# An antibody Fv against an archaeal nucleoside triphosphate pyrophosphatase

Target sequence: MQVWLASASERRAQLLKEFGFQVKAEALHEHQEIRKCGFTVSQMVKSICTSKVDSAIKEWPSTFDGIAIVADTLVQDPDDAHLALGQPEDEYSAVAVLSRLSGRRHAVWSATALISKTIIEGDGEELLISPGWYAKIWLERALVEIEDLGAHALDDLVSSGSWRGKAGGYDMAGAISEYSQLVDGNEMVVLGLATGAIQTLYEITGVNPSE

Starting Fv: VH: DVQLQESGPSLVKPSQTLSLTCSVTGDLDYGGGLSWIRKFPGNRLEYMGYVSYRQKTYYNPSLKSRISITRDTSKNQYYLDLNSVTTEDTATYYCANKRMQYWGQGTLVTVSA VL: DIVLTQSPATLSVTPGNSVSLSCRASQSLGLDLHWYQQKSHESPRLLIKYLMMLESGIPSRFRGRGRGTRFRLSINSVETEDFGMYFCQQNNNLNLTFGGGTKLEIK

Binder residues carry H: for the heavy chain or L: for the light, and target residues have no prefix. Numbering is sequential along each chain. All structures and binding changes here were computed, not measured.

The site on the pyrophosphatase had two parts. The heavy chain faced a polar, acidic stretch including Glu145, Glu147, Glu178, Gln181 and Glu187. The light chain covered a more hydrophobic helical surface around Phe19, Met188, Ile198 and Tyr202. Each variant was compared with the parent sequence, meaning the best design up to that point.

## L: leucine 54 to phenylalanine

L:Leu54, in CDR-L2, rested against Pro209. Put simply, the binder was predicted to hold the target about as before, so the parent stayed. The ring lay on Ser210 instead, and hydrogen bonds from L:Ser60 to Glu211 and L:Arg63 to Tyr202 disappeared. This edge of the interface seemed tolerant.

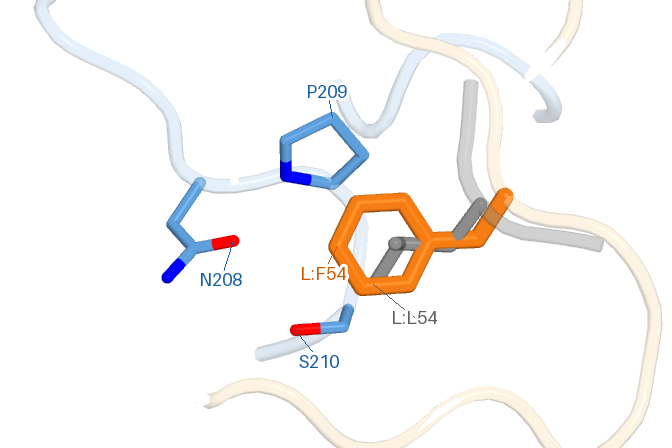
L: leucine 54 to phenylalanine near Pro209 and Ser210, with the old side chain gray, the new one orange and target residues blue. Here and below, any dashes link polar atoms that lie close in one sampled model; the description keeps to bonds found in a majority of the models.

## H: tyrosine 58 to glutamine, lysine 98 to serine

H:Tyr58 in CDR-H2 leaned on Gln181, while H:Lys98 in CDR-H3 grazed Ser180 and Gln181. Our model estimated that the pair diminished binding. Neither replacement held a steady contact, and L:Ser60 lost its bond to Glu211. Lost packing or lost positive charge could have been responsible.

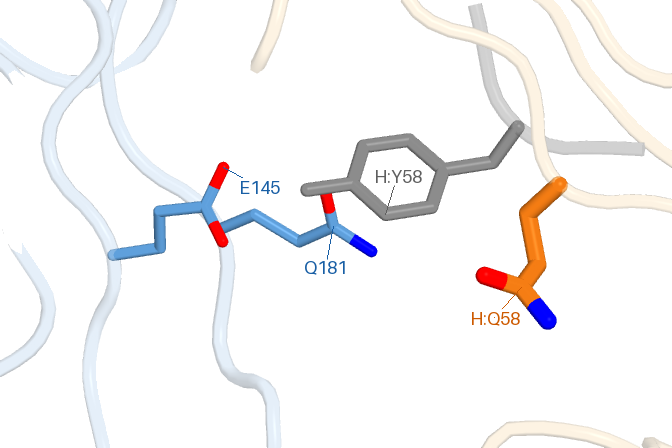
H: tyrosine 58 to glutamine, with Glu145 and Gln181.

## H: arginine 54 to phenylalanine, lysine 56 to leucine, lysine 98 to arginine, arginine 99 to lysine

H:Arg54 lay against Glu147 and Tyr179, and H:Lys98 brushed Ser180 and Gln181. H:Lys56 and H:Arg99 formed salt bridges with Glu145 and Glu187, respectively. Predicted affinity fell far below the parent's, and no reliable pose emerged. Trading two positive charges for hydrophobic groups beside glutamates plausibly hurt, though no swap was isolated.

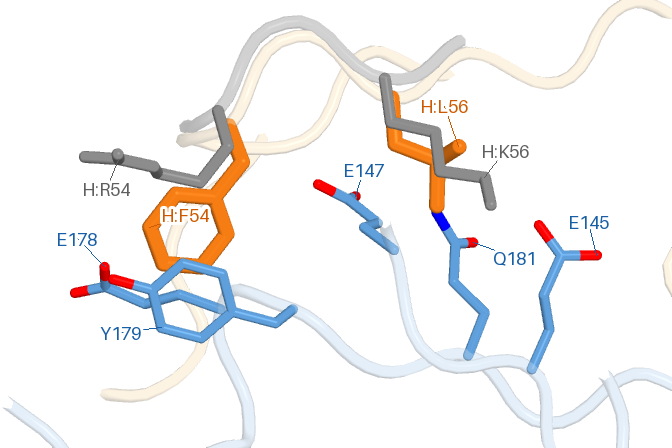
H: arginine 54 to phenylalanine and lysine 56 to leucine, overlaid on the parent's pose near Glu145, Glu147 and Tyr179.

## H: glycine 33 to alanine, tyrosine 53 to proline

H:Gly33 in CDR-H1 had no lasting contact, and H:Tyr53 packed against Glu178. For the binder carrying both swaps, modelled association was favored, and it became the parent. Proline still met Glu178, alanine added no contact, and the L:Ser60 and L:Arg63 hydrogen bonds were lost. The contacts did not explain the gain, but both swaps restrict the backbone and may have steadied the loops.

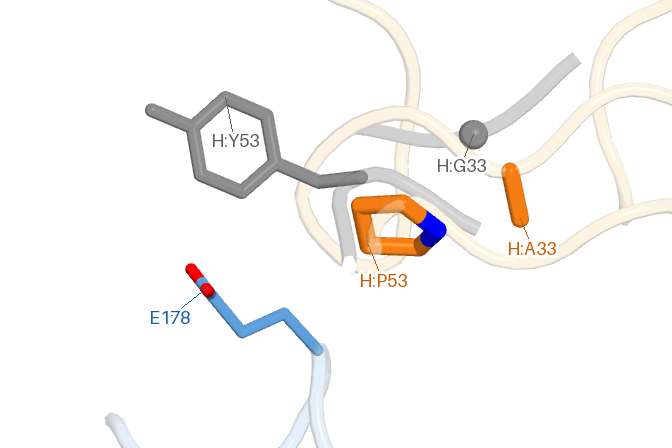
H: glycine 33 to alanine and tyrosine 53 to proline, with Glu178.

## L: glycine 30 to serine, leucine 31 to phenylalanine

In CDR-L1, L:Gly30 skimmed Thr195 and Gln199, while L:Leu31 nestled against Phe19, Thr195, Ile198 and Gln199. Put simply, this variant was predicted to stick less tightly. Serine hydrogen-bonded to Thr195, and phenylalanine kept leucine's partners, so any penalty may have come from shape.

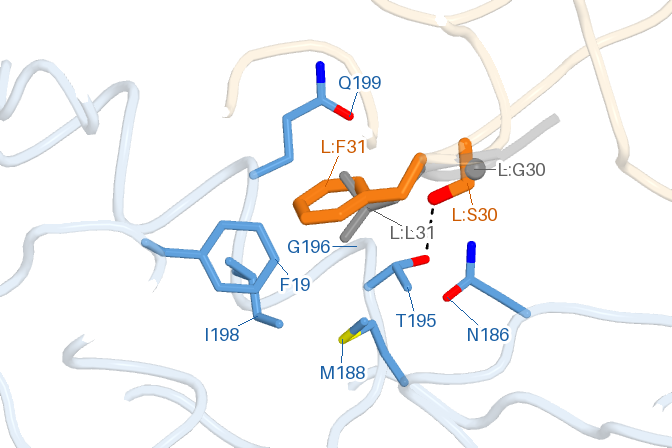
L: glycine 30 to serine and leucine 31 to phenylalanine, with Phe19, Thr195, Ile198 and Gln199.

## L: leucine 31 to phenylalanine

Here L:Leu31, with those same partners, was swapped alone. Our model estimated a large drop in binding and could not place the variant with confidence. A rigid, wider ring probably fitted this hollow less well than leucine.

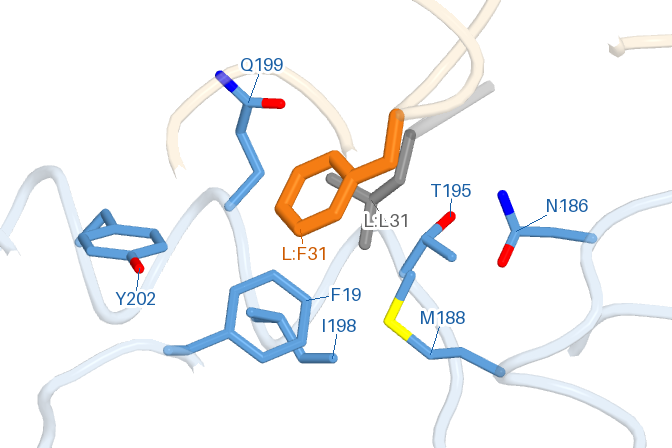
L: leucine 31 to phenylalanine among Phe19, Met188, Thr195 and Ile198.

## L: leucine 51 to proline

L:Leu51 made only glancing contact with Gln199. Predicted affinity was sharply diminished. Proline had no steady partner, although L:Arg63 gained a hydrogen bond to Asn208. Proline lacks a backbone NH and may have distorted CDR-L2, whose neighboring residues covered Phe19.

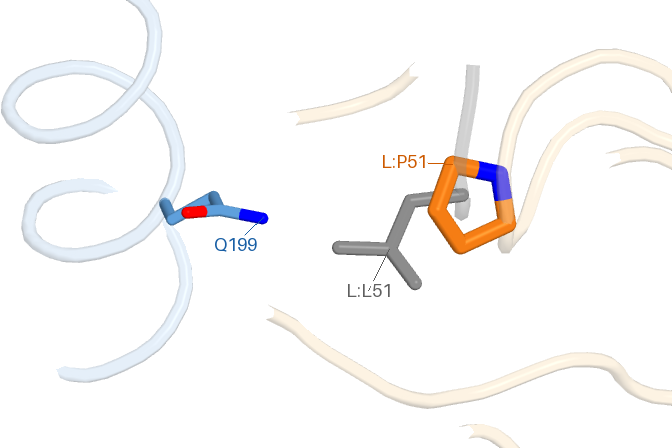
L: leucine 51 to proline beside Gln199.

## H: tyrosine 30 to isoleucine

H:Tyr30 in CDR-H1 lay on Ser177. With isoleucine, modelled association was disfavored relative to the parent. The new side chain hardly reached Ser177, and L:Leu94 lost contact with Gln181. The shorter, branched residue apparently covered this surface less well.

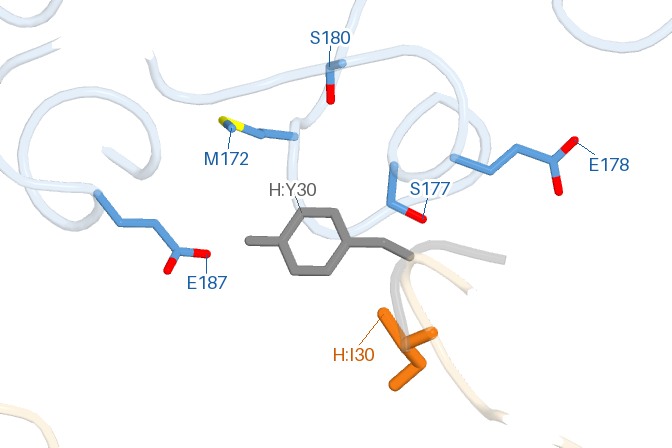
H: tyrosine 30 to isoleucine near Ser177 and Glu178.

## L: glycine 30 to serine

L:Gly30, at the fringe of Thr195 and Gln199, was now swapped alone. Put simply, predicted binding stayed about level, and the parent was kept. Serine again bonded to Thr195, perhaps only replacing a bond to water. This pointed to phenylalanine as the liability in the earlier pair.

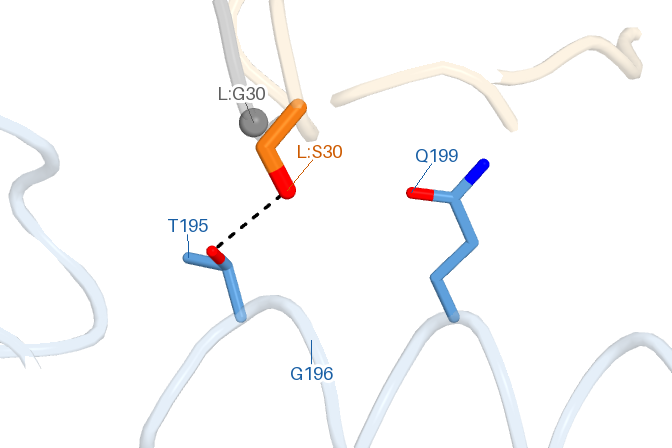
L: glycine 30 to serine, with Thr195 and Gln199.

## L: methionine 52 to leucine

L:Met52 in CDR-L2 sat against Phe19 and Tyr202. Our model estimated that leucine boosted binding, and this variant became the parent. Both aromatic partners were retained. Leucine is less flexible than methionine and may have filled the space at a lower entropic cost.

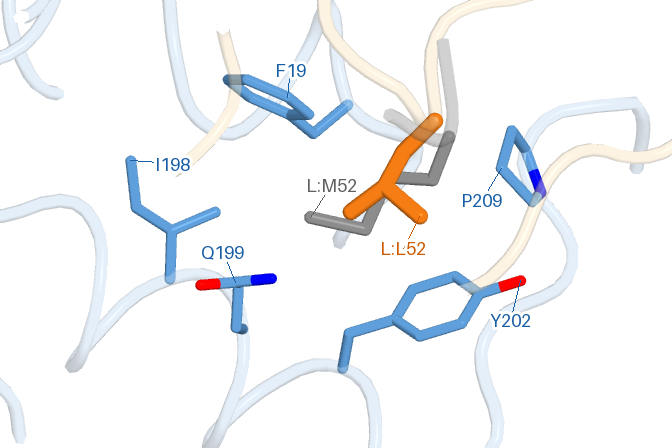
L: methionine 52 to leucine against Phe19 and Tyr202.

## L: asparagine 93 to glutamate

L:Asn93 in CDR-L3 lightly touched Val183 and Asp184. Predicted affinity declined from the parent's. Glutamate brushed only Val183, and L:Leu54 lost contact with Ser210. Repulsion from Asp184 was a likely cause.

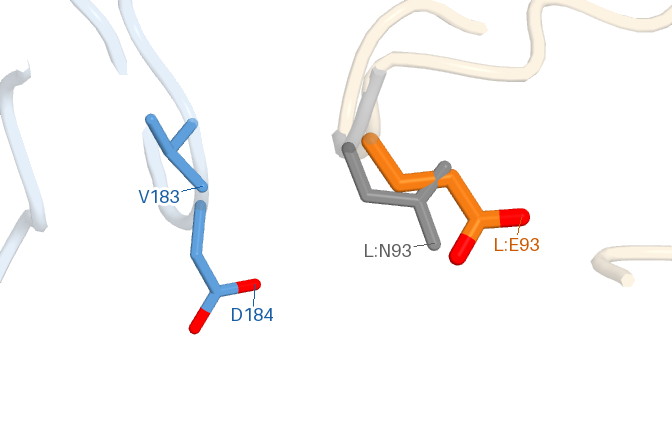
L: asparagine 93 to glutamate beside Val183 and Asp184.

## H: arginine 54 to asparagine

In this parent, H:Arg54 formed a salt bridge with Glu178 and both hydrogen-bonded to and packed against Tyr179. For the binder carrying asparagine, modelled association was favored, making it the next parent. Asparagine stayed on Tyr179 and bonded to Glu147, while L:Leu54 left Ser210. A short polar side chain apparently fitted well enough to outweigh the lost salt bridge.

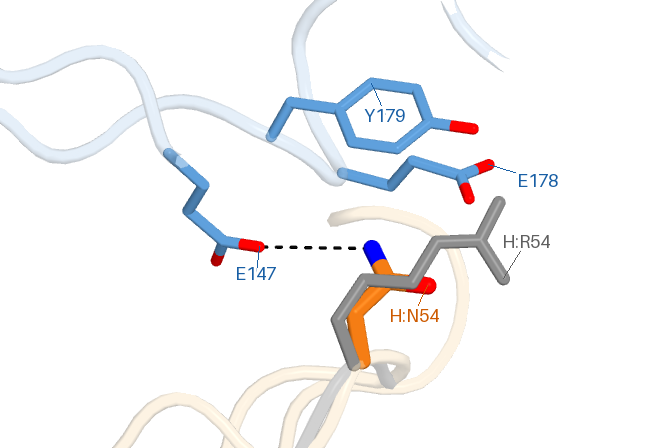
H: arginine 54 to asparagine, with Glu147, Glu178 and Tyr179.

## L: asparagine 92 to serine

L:Asn92 shared a main-chain hydrogen bond with Gly185. Put simply, the serine variant was predicted to bind less tightly. That bond survived, but the one between the backbones of L:Leu94 and Val183 did not, suggesting that CDR-L3 had shifted.

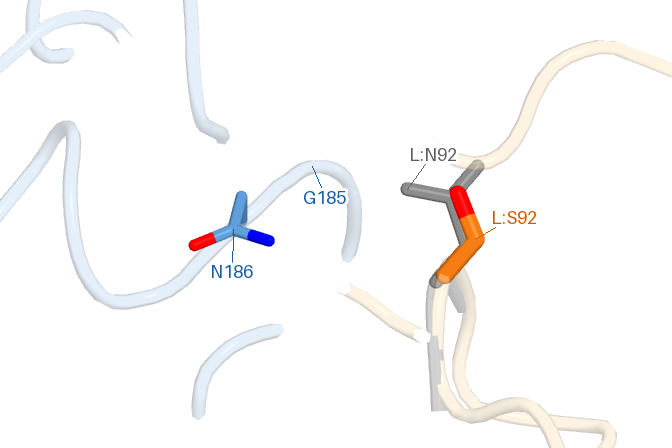
L: asparagine 92 to serine near Gly185 and Asn186.

## H: serine 52 to isoleucine; L: tyrosine 50 to tryptophan

H:Ser52 hydrogen-bonded to Glu147. L:Tyr50 packed against Phe19, Glu187 and Met188 and also bonded to Glu187. Our model estimated that binding was greatly diminished. Isoleucine found no stable contact, tryptophan kept the packing without the hydrogen bond, and the L:Leu94 backbone bond to Val183 was lost. Each swap removed a hydroxyl serving a glutamate, so either could have been costly.

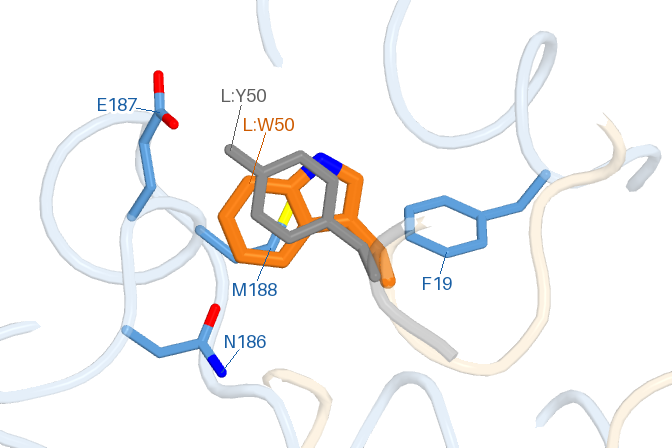
L: tyrosine 50 to tryptophan, with Phe19, Glu187 and Met188.

## H: tyrosine 30 to histidine, tyrosine 50 to asparagine, asparagine 54 to tyrosine; L: asparagine 92 to glutamate

H:Tyr30 touched Ser177, and H:Tyr50 packed on and bonded to Gln181. H:Asn54 engaged Glu147 and Tyr179, and L:Asn92 paired with Gly185. Predicted affinity dropped steeply. Packing on Ser177 and Tyr179 remained, but these residues' hydrogen bonds all vanished, as did the L:Leu94 bond to Val183. The losses probably added up, and the new glutamate near Asp184 may have contributed.

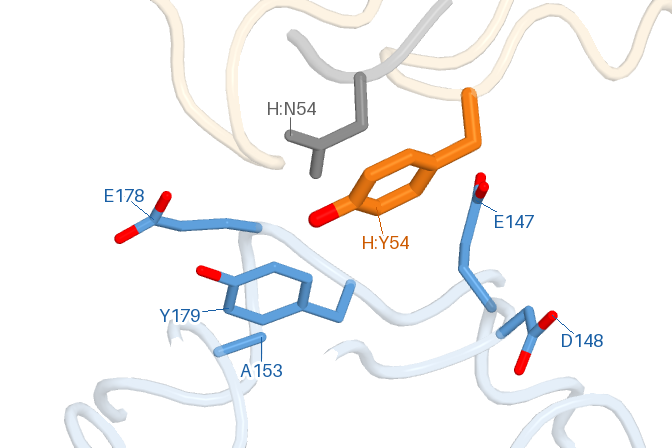
H: asparagine 54 to tyrosine near Glu147 and Tyr179.

## H: glycine 32 to lysine, tyrosine 58 to arginine, arginine 99 to lysine; L: asparagine 92 to serine

H:Gly32 had no steady contact, nor by now did H:Tyr58. H:Arg99 bridged to Glu187, and L:Asn92 bonded to Gly185. For this variant, modelled association was favored over the parent, and all four swaps were kept.

H:Lys32 packed against Glu178, H:Arg58 formed a salt bridge with Glu145, and H:Lys99 preserved the one with Glu187. L:Ser92 only skimmed Leu182 through Gly185. The H:Ala33 backbone bonded to Glu178, H:Pro53 reached Tyr179, and H:Asn54 switched from Glu147 to the Leu149 backbone. H:Tyr30 left Ser177, and L:Arg67 lost a bond to Thr200. Added positive charge plausibly helped, but no swap could be credited individually, and L:Ser92 alone had lowered predicted binding.

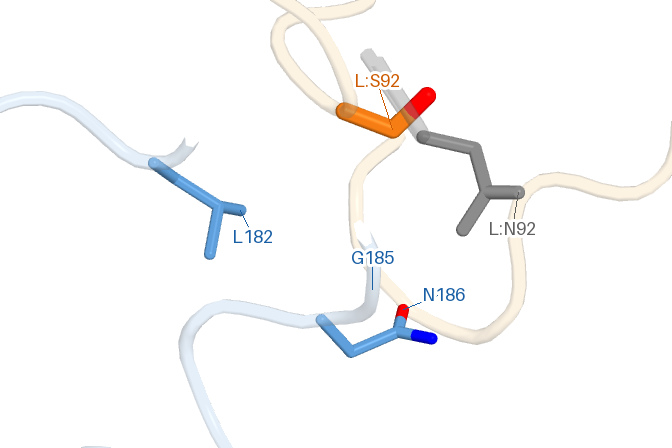
L: asparagine 92 to serine, with Leu182, Gly185 and Asn186.

## The resulting design

The last variant was the best overall, with a confidently modelled interface and predicted binding far better than at the start. It carried H:Lys32, H:Ala33, H:Pro53, H:Asn54, H:Arg58, H:Lys99, L:Leu52 and L:Ser92.

Final Fv: VH: DVQLQESGPSLVKPSQTLSLTCSVTGDLDYGKALSWIRKFPGNRLEYMGYVSPNQKTRYNPSLKSRISITRDTSKNQYYLDLNSVTTEDTATYYCANKKMQYWGQGTLVTVSA VL: DIVLTQSPATLSVTPGNSVSLSCRASQSLGLDLHWYQQKSHESPRLLIKYLLMLESGIPSRFRGRGRGTRFRLSINSVETEDFGMYFCQQNSNLNLTFGGGTKLEIK

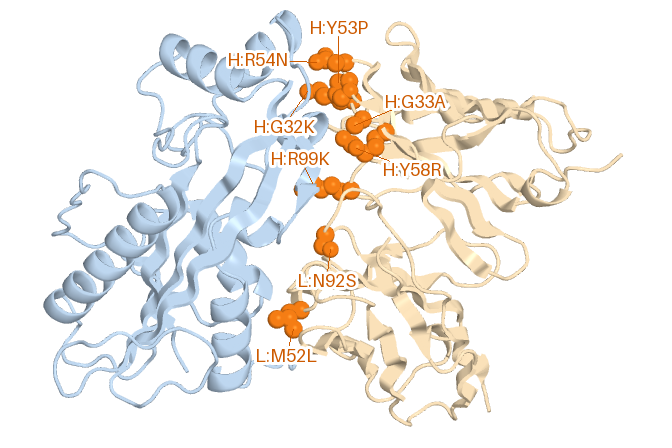
The whole final complex, with the target pale blue, the binder pale orange and side chains that differ from the start as orange spheres.

## What this target wanted from a binder

On the acidic side, the predictions favored designs with basic residues at H:32, H:58 and H:99, facing Glu178, Glu145 and Glu187, and with H:Lys56 and H:Lys98 retained. Charge was not needed everywhere, since asparagine outdid arginine at H:54. The favored designs paired H:Ala33 with H:Pro53 and kept hydrogen bonds from H:Ser52 to Glu147, H:Tyr50 to Gln181 and L:Tyr50 to Glu187, although these positions were tested only in combinations.

On the hydrophobic side, they favored leucine at L:31 and L:52, near Ile198, Phe19 and Tyr202. The untested L:Arg67 added salt bridges with Asp123 and Glu203, while L:30 and L:54 each tolerated a swap.

The predictions argued against phenylalanine at L:31, proline at L:51, isoleucine at H:30, glutamate near Asp184, and combinations that removed the polar partners of the target's glutamates.